Designing a minibinder against peptide deformylase

The starting design was a 63-residue minibinder with an N-terminal loop and two helices lying against its target, an alphaproteobacterial peptide deformylase.

Target sequence: MAIRPIIIAPDPVLKAKAKPVENIDGGIVRLMDDMLETMYKAPGIGLAAPQIGILQRVIVVDVADKDEKPQPFAMANPEILWQSDETSVHNEGCLSLPDHYADVTRPKQVRLRYIDRDGEVRELDADNLLATCVQHEIDHLNGVLFIDHISLLKRNMIMRKLQKAKKSQETV

Starting design: MYIPRGMTPDEVERYGTLWLAEKAEEYAERFERAGDAEDAAYYRERLAYRRRRIRELERRIAR

Co-folded model of the target and the binder:
């Protein structure tokens, strides 16, 4: 299966905690590749496995600029080892919350450890957009959406709009 | 995650599919050398699909 349907909030799977990957086998590599393909077609710069209904700790990201070669990361069991005191703000959107955006403040820099698609343990020092993107996707593994970082009033308004949109789709 | 980066959806898909095609070819060759015919065939099929998709996207972008 190459392209996977992206799950739209509200859906309980988006609030569940994903389980660690025990072994990078052919199935996990195929999942990672399906996630990259799904991300690029959506299109997006990041995707987490819960967004396609798979509760495993796998994320994919590619924040490269249009003038750069693709720089995808596929990560199993990503773990933040360190984060900066300095923060940055990005206007975040999510493939699971279509047409909704908000300014989110996050640590500007993070160091993380992960297992790559070849089963190798890697460390990454990420900053700016890459740091924001990996933190956004790791949040998905813990059942956290970007709107959980903004005011409760704004969060509830967005969730109400998403619920209304879902009901309209279901009444066909 | 999504943030607009000055690319159309077709441009983003082509961009990523180029990388995926290269990776499929690398994995197909790796499994062929190892004698793993089933995994090699899987990645050869993925490569062929991705090459066809790239051609389709290039035609759409050229319009």
């Amino acid at each position: 299966m190459a392209i996977r349907p992206i799950i739209i909030a509200p859906d309980p799977v988006l609030k569940a905690k994903a389980k660690p990957v025990e072994n990078i086998d052919g199935g996990i590599v195929r999942l990672m590749d399906d996630m990259l393909e799904t991300m690029y077609k959506a299109p997006g710069i990041g995707l987490a496995a819960p967004q396609i209904g798979i509760l495993q700790r796998v994320i994919v990201v590619d924040v490269a600029d249009k003038d750069e070669k693709p720089q995808p990361f596929a990560m199993a069991n990503p773990e933040i080892l360190w984060q900066s005191d300095e923060t940055s703000v990005h206007n975040e959107g999510c493939l699971s919350l279509p047409d909704h955006y908000a300014d989110v403040t996050r640590p500007k820099q993070v160091r993380l450890r992960y297992i790559d698609r070849d089963g190798e343990v890697r460390e990454l020092d990420a900053d700016n957009l890459l740091a924001t993107c990996v933190q956004h996707e790791i949040d998905h593994l813990n059942g956290v959406l970007f709107i959980d970082h903004i005011s409760l009033l704004k969060r509830n308004m967005i969730m109400r709009k998403l619920q209304k949109a879902k009901k309209s789709q279901e009444t066909v | 995650m999504y943030i607009p980066r000055g690319m159309t959806p077709d441009e983003v898909e082509r961009y990523g599919t180029l990388w995926l095609a290269e990776k499929a070819e690398e994995y197909a060759e790796r499994f062929e050398r190892a004698g793993d015919a089933e995994d090699a065939a899987y990645y050869r099929e993925r490569l062929a699909y991705r090459r066809r998709r790239i051609r389709e996207l290039e035609r759409r972008i050229a319009r």

The binder's M1 nestled among target residues I45, E92, T132, C133 and H136. Its first helix ran past the target's P43, Y40, P70 and L36, while its second formed salt bridges with the target's R30 and E37. All structures and outcomes here were computed, so they are plausible predictions that no measurement has verified. Each new design was built on the best so far, called the working design.

The first design, V12N with R30H, showed no predicted change from the starting design. Binder V12, in the first helix, had rested against target Y40 and P43; asparagine kept P43 and hydrogen-bonded to the Y40 backbone. Histidine at binder position 30 lost arginine's salt bridge to target D118. The effects may have been small or may have cancelled, and neither substitution was kept.

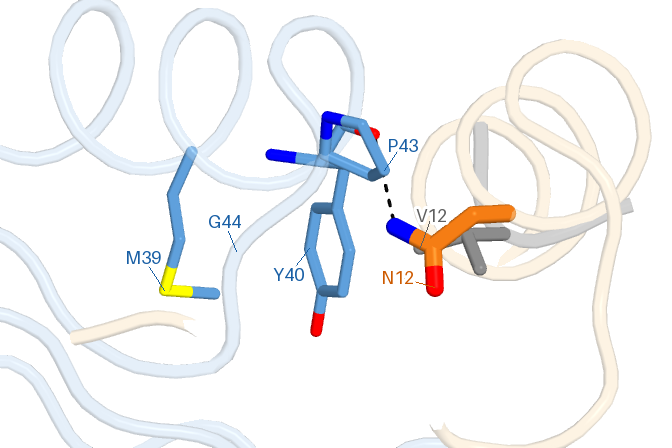
V12N near target Y40 and P43, with the old side chain gray, the new one orange and target residues blue. The close-ups each come from a single predicted structure, whose polar contacts are dashed; some don't hold up in repeat predictions, and the text doesn't count them.

Introducing R46Y brought a large decline in predicted binding. In the binder's second helix, arginine had formed a salt bridge with target E37, whereas tyrosine lay against the target's M1 and D33. Binder Y49 gained a hydrogen bond to E37, but the bridge from binder E13 to target K41 disappeared. A neutral ring seemed a poor replacement for a positive charge on this acidic patch.

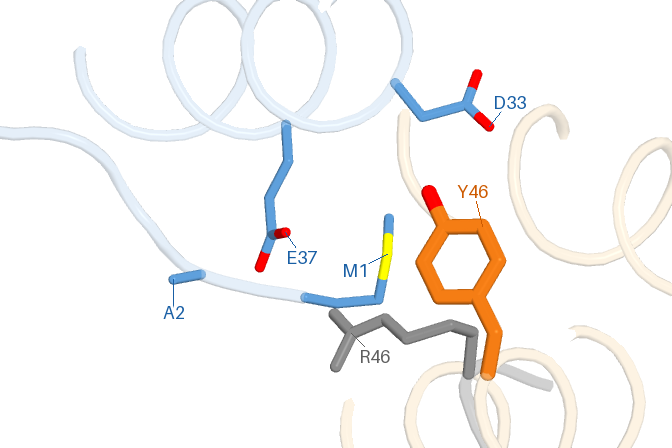
R46Y with target M1, D33 and E37.

With L20P, the modelled grip on the target loosened. The binder's leucine had sat against target L36 and E37, while proline only grazed E37 and Y40. Other contacts along the first helix also went, plausibly because proline lacks the backbone NH that a helix needs.

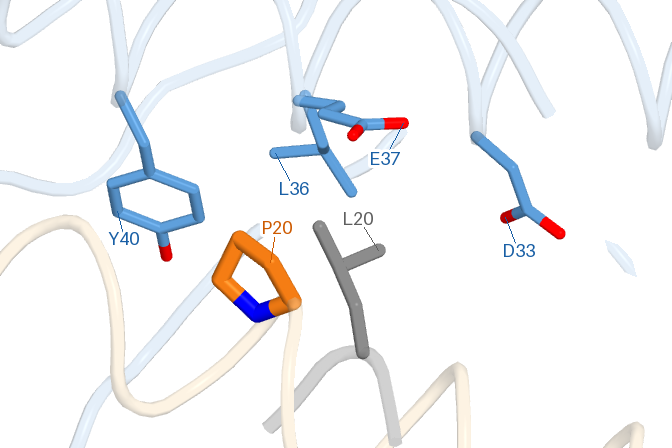
L20P with target L36, E37 and Y40.

P9W was flagged for a large predicted loss of affinity. Both proline and tryptophan, early in the binder's first helix, touched target P43, and binder Y15 lost a hydrogen bond to the backbone of target D65. These modest changes did not explain so steep a drop.

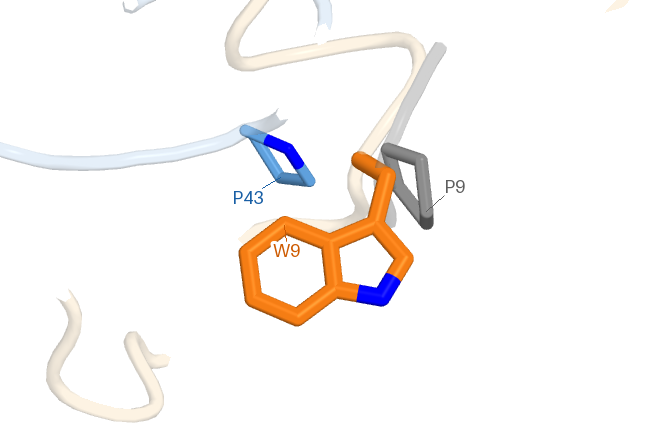
P9W beside target P43.

Against the working design, the variant with E13A and R46K was predicted to bind far more weakly. Alanine removed the binder's salt bridge to target K41, and lysine, though still positive, failed to keep the one to target E37. Either loss could have been responsible, but both replacements tried for R46 gave up E37, suggesting that arginine's reach and shape mattered.

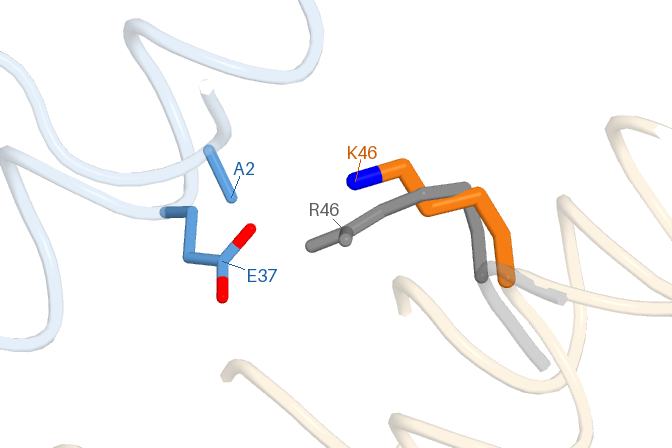
R46K with target A2 and E37.

Predicted engagement of the target intensified with Y15F. In the binder's first helix, tyrosine had hydrogen-bonded to the backbone of target D65, E68 and K69. Phenylalanine gave up those bonds, stayed against target K69 and P70, and added Y40 and A64. Without its hydroxyl, the ring may have settled better onto nonpolar surface. This became the working design.

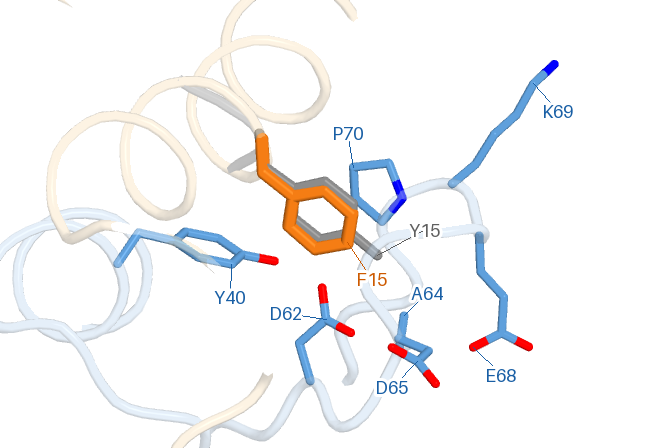
Y15F among target Y40, A64, D65, E68, K69 and P70.

Next came I3Q, a predicted improvement on the working design. Isoleucine in the binder's N-terminal loop had touched target I45, and glutamine reached L129 as well. Nearby, binder R5 gained a salt bridge to target D62 and a backbone hydrogen bond to K66, so the benefit may have come partly from a repositioned loop. I3Q was carried forward alongside Y15F.

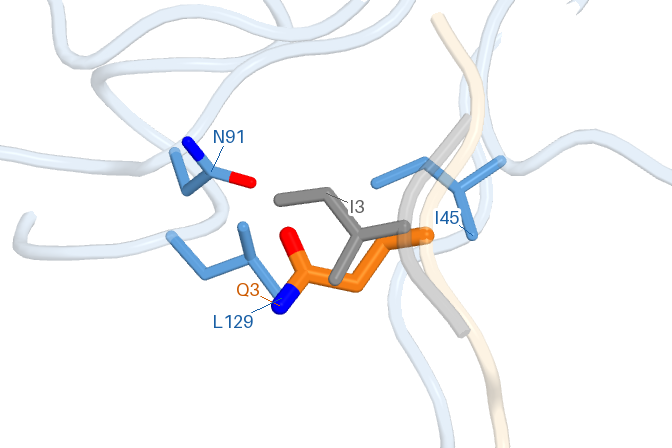
I3Q with target I45 and L129.

Introducing M1N and F15M together reduced predicted binding. At the binder's tip, asparagine kept the backbone hydrogen bonds to target I45 and G46 but lost methionine's contacts in the pocket around T132, C133 and H136. Methionine at binder position 15 retained target Y40 and P70 but lost A64 and K69. Both sites lost nonpolar contact, so neither could take the blame alone.

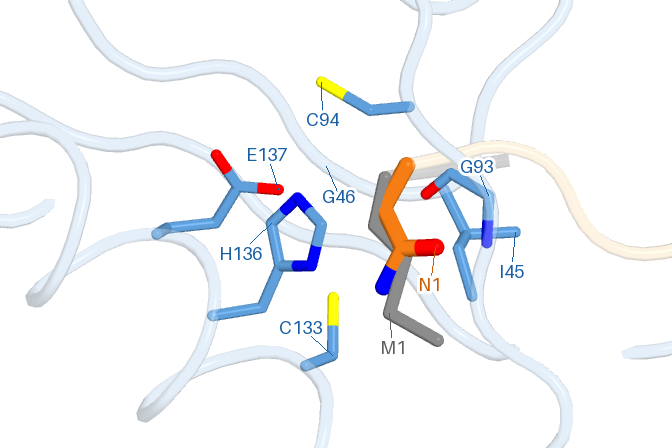
M1N near target I45, G46, C133, H136 and E137.

The computed grip of the Y49H variant neither tightened nor loosened. Tyrosine in the binder's second helix had only brushed target E37, and histidine found no lasting partner. There was apparently little to lose here, and the working design stayed as it was.

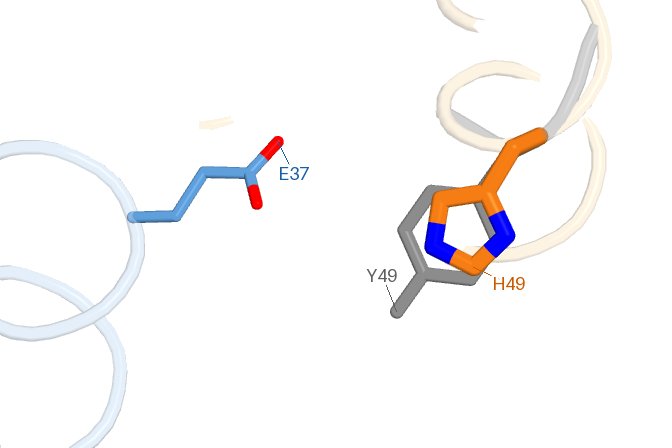
Y49H near target E37.

Y2H with L20Q registered as having no appreciable effect on predicted affinity. Histidine at binder position 2 kept the backbone hydrogen bond to target G93, touched C94 and L95, and hydrogen-bonded to Y101, which tyrosine had leaned on. Glutamine at binder position 20 exchanged contact with target L36 for a hydrogen bond to the D33 backbone and stayed against E37. The polar pair was tolerated but not kept.

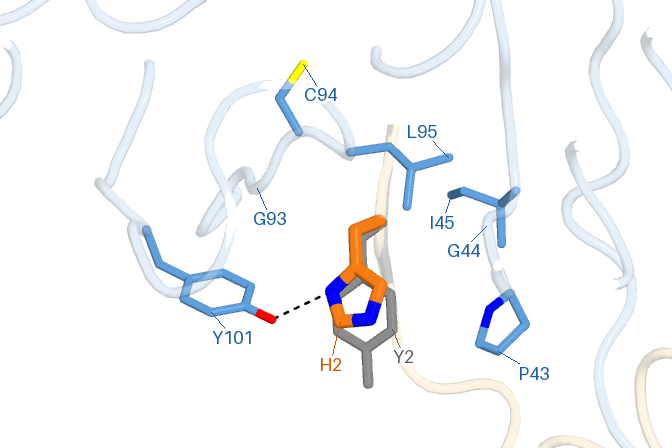
Y2H with target G93, C94, L95 and Y101.

The G6S variant and the working design were predicted to bind about equally. Glycine in the binder's loop had scarcely met target K66, whereas serine lay against it and hydrogen-bonded to D65. However, binder R5 lost its bonds to target D62 and K66. The loop seemed to have traded one set of contacts for another, and G6S was left behind.

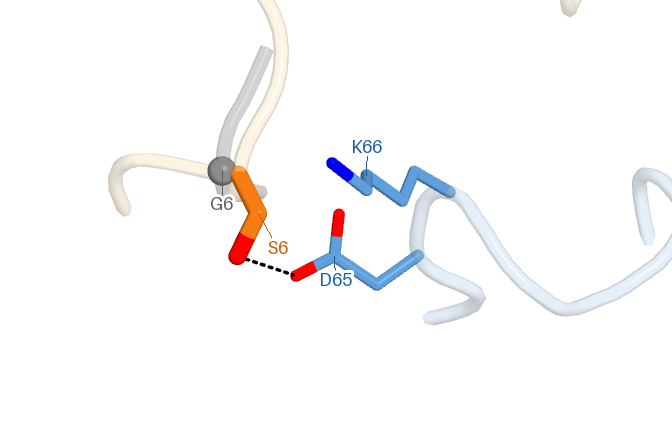
G6S with target D65 and K66.

With L20V and Y27F, modelled engagement waned sharply. The binder's shorter valine touched target Y40 instead of L36 and E37. Phenylalanine, farther along the same helix, lay against target V29 and R117 but could not make tyrosine's hydrogen bonds to R117 and D118. Either change might have unsettled the helix, and their effects could not be separated.

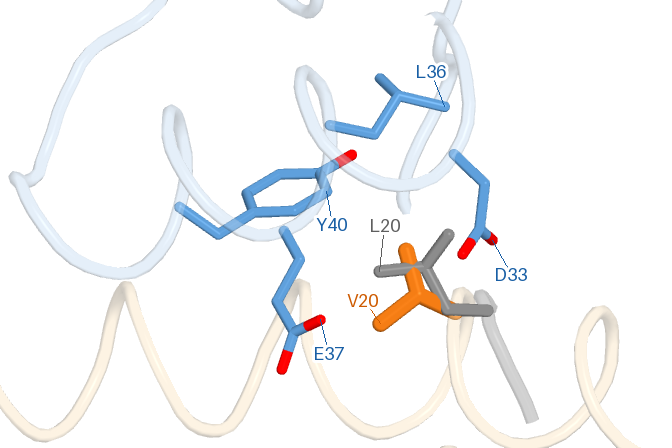
L20V with target L36, E37 and Y40.

L20Y alone was a large predicted regression from the working design. No reliable bound arrangement emerged, so its contacts could not be read. The ring may have been too bulky for the space the binder's leucine filled beside target L36 and E37.

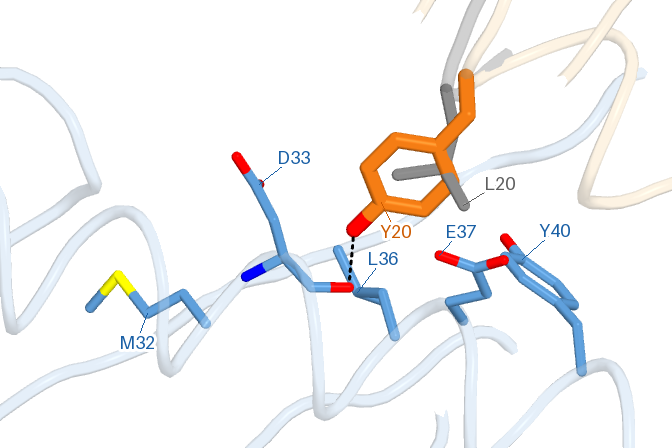
L20Y near target D33, L36, E37 and Y40.

Introducing F15L led to a decline in expected binding. The binder's phenylalanine had spanned target Y40, A64, K69 and P70, while leucine merely skimmed P70. Together with the earlier methionine variant, this suggested that the site needed the breadth of an aromatic ring as well as hydrophobicity.

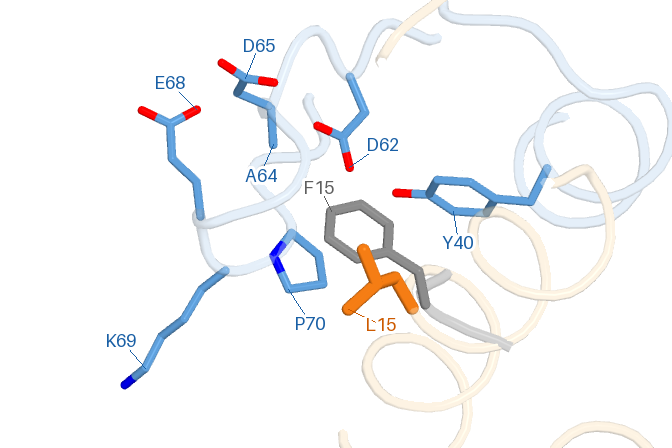
F15L among target Y40, A64, K69 and P70.

With G6D and Y43W, the predicted grip tightened. Aspartate in the binder's loop formed a salt bridge with target K66, which glycine had hardly reached, and a backbone hydrogen bond to D65. In the binder's second helix, tryptophan settled against target V29 and D33, where tyrosine had made only glancing contact. As with G6S, binder R5 gave up its bridge to target D62. The new charge pair, the larger ring or both could have supplied the gain, and both entered the working design.

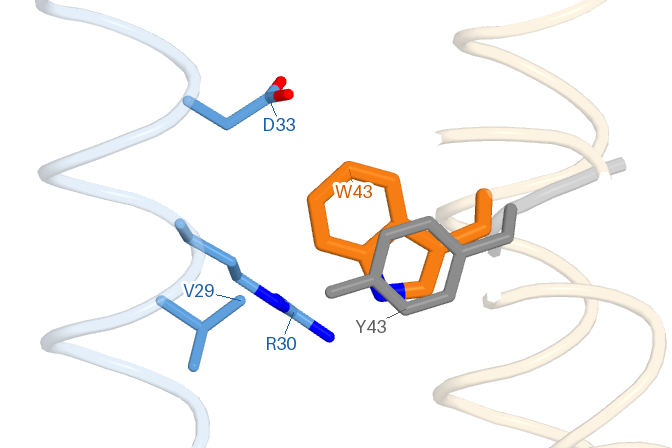
Y43W with target V29, R30 and D33.

P9K was flagged as leaving predicted affinity about the same, and was not kept. The binder's lysine touched target P43 just as proline had. Proline was therefore not essential, which hinted that tryptophan's trouble at this position had been its rigid bulk.

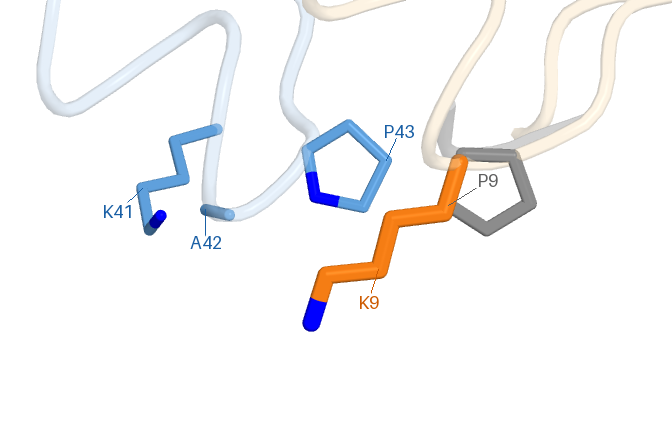
P9K beside target K41, A42 and P43.

The best design overall carried I3Q, G6D, Y15F and Y43W. It was predicted to bind far better than the starting design, with a confidently modelled interface.

Final design: MYQPRDMTPDEVERFGTLWLAEKAEEYAERFERAGDAEDAAYWRERLAYRRRRIRELERRIAR

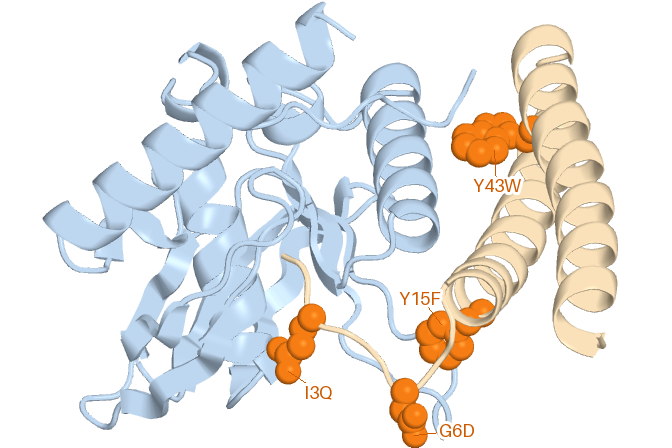
The final complex, with the target pale blue, the binder pale orange and side chains that differ from the start shown as orange spheres.

For this target, the predictions favor a binder whose N-terminal loop places methionine in the pocket by target C133 and H136, with glutamine at position 3 reaching target I45 and L129. On the binder's first helix, they favor phenylalanine at 15 against target Y40 and P70, and a medium-sized side chain such as leucine at 20 beside target L36 and E37. On the second, they favor arginine at 46 paired with target E37. Aspartate at binder position 6 facing target K66 and tryptophan at 43 over target V29 and D33 were favored as a pair. The binder's M1, E13 and Y27 appear worth keeping, though each was changed only alongside another residue.

The predictions argue against tryptophan at binder position 9, leucine at 15, proline or tyrosine at 20, and giving up the salt bridge at 46. Extra hydrogen bonds did not reliably improve predicted binding, so each substitution is best judged by what the whole interface gains and gives up.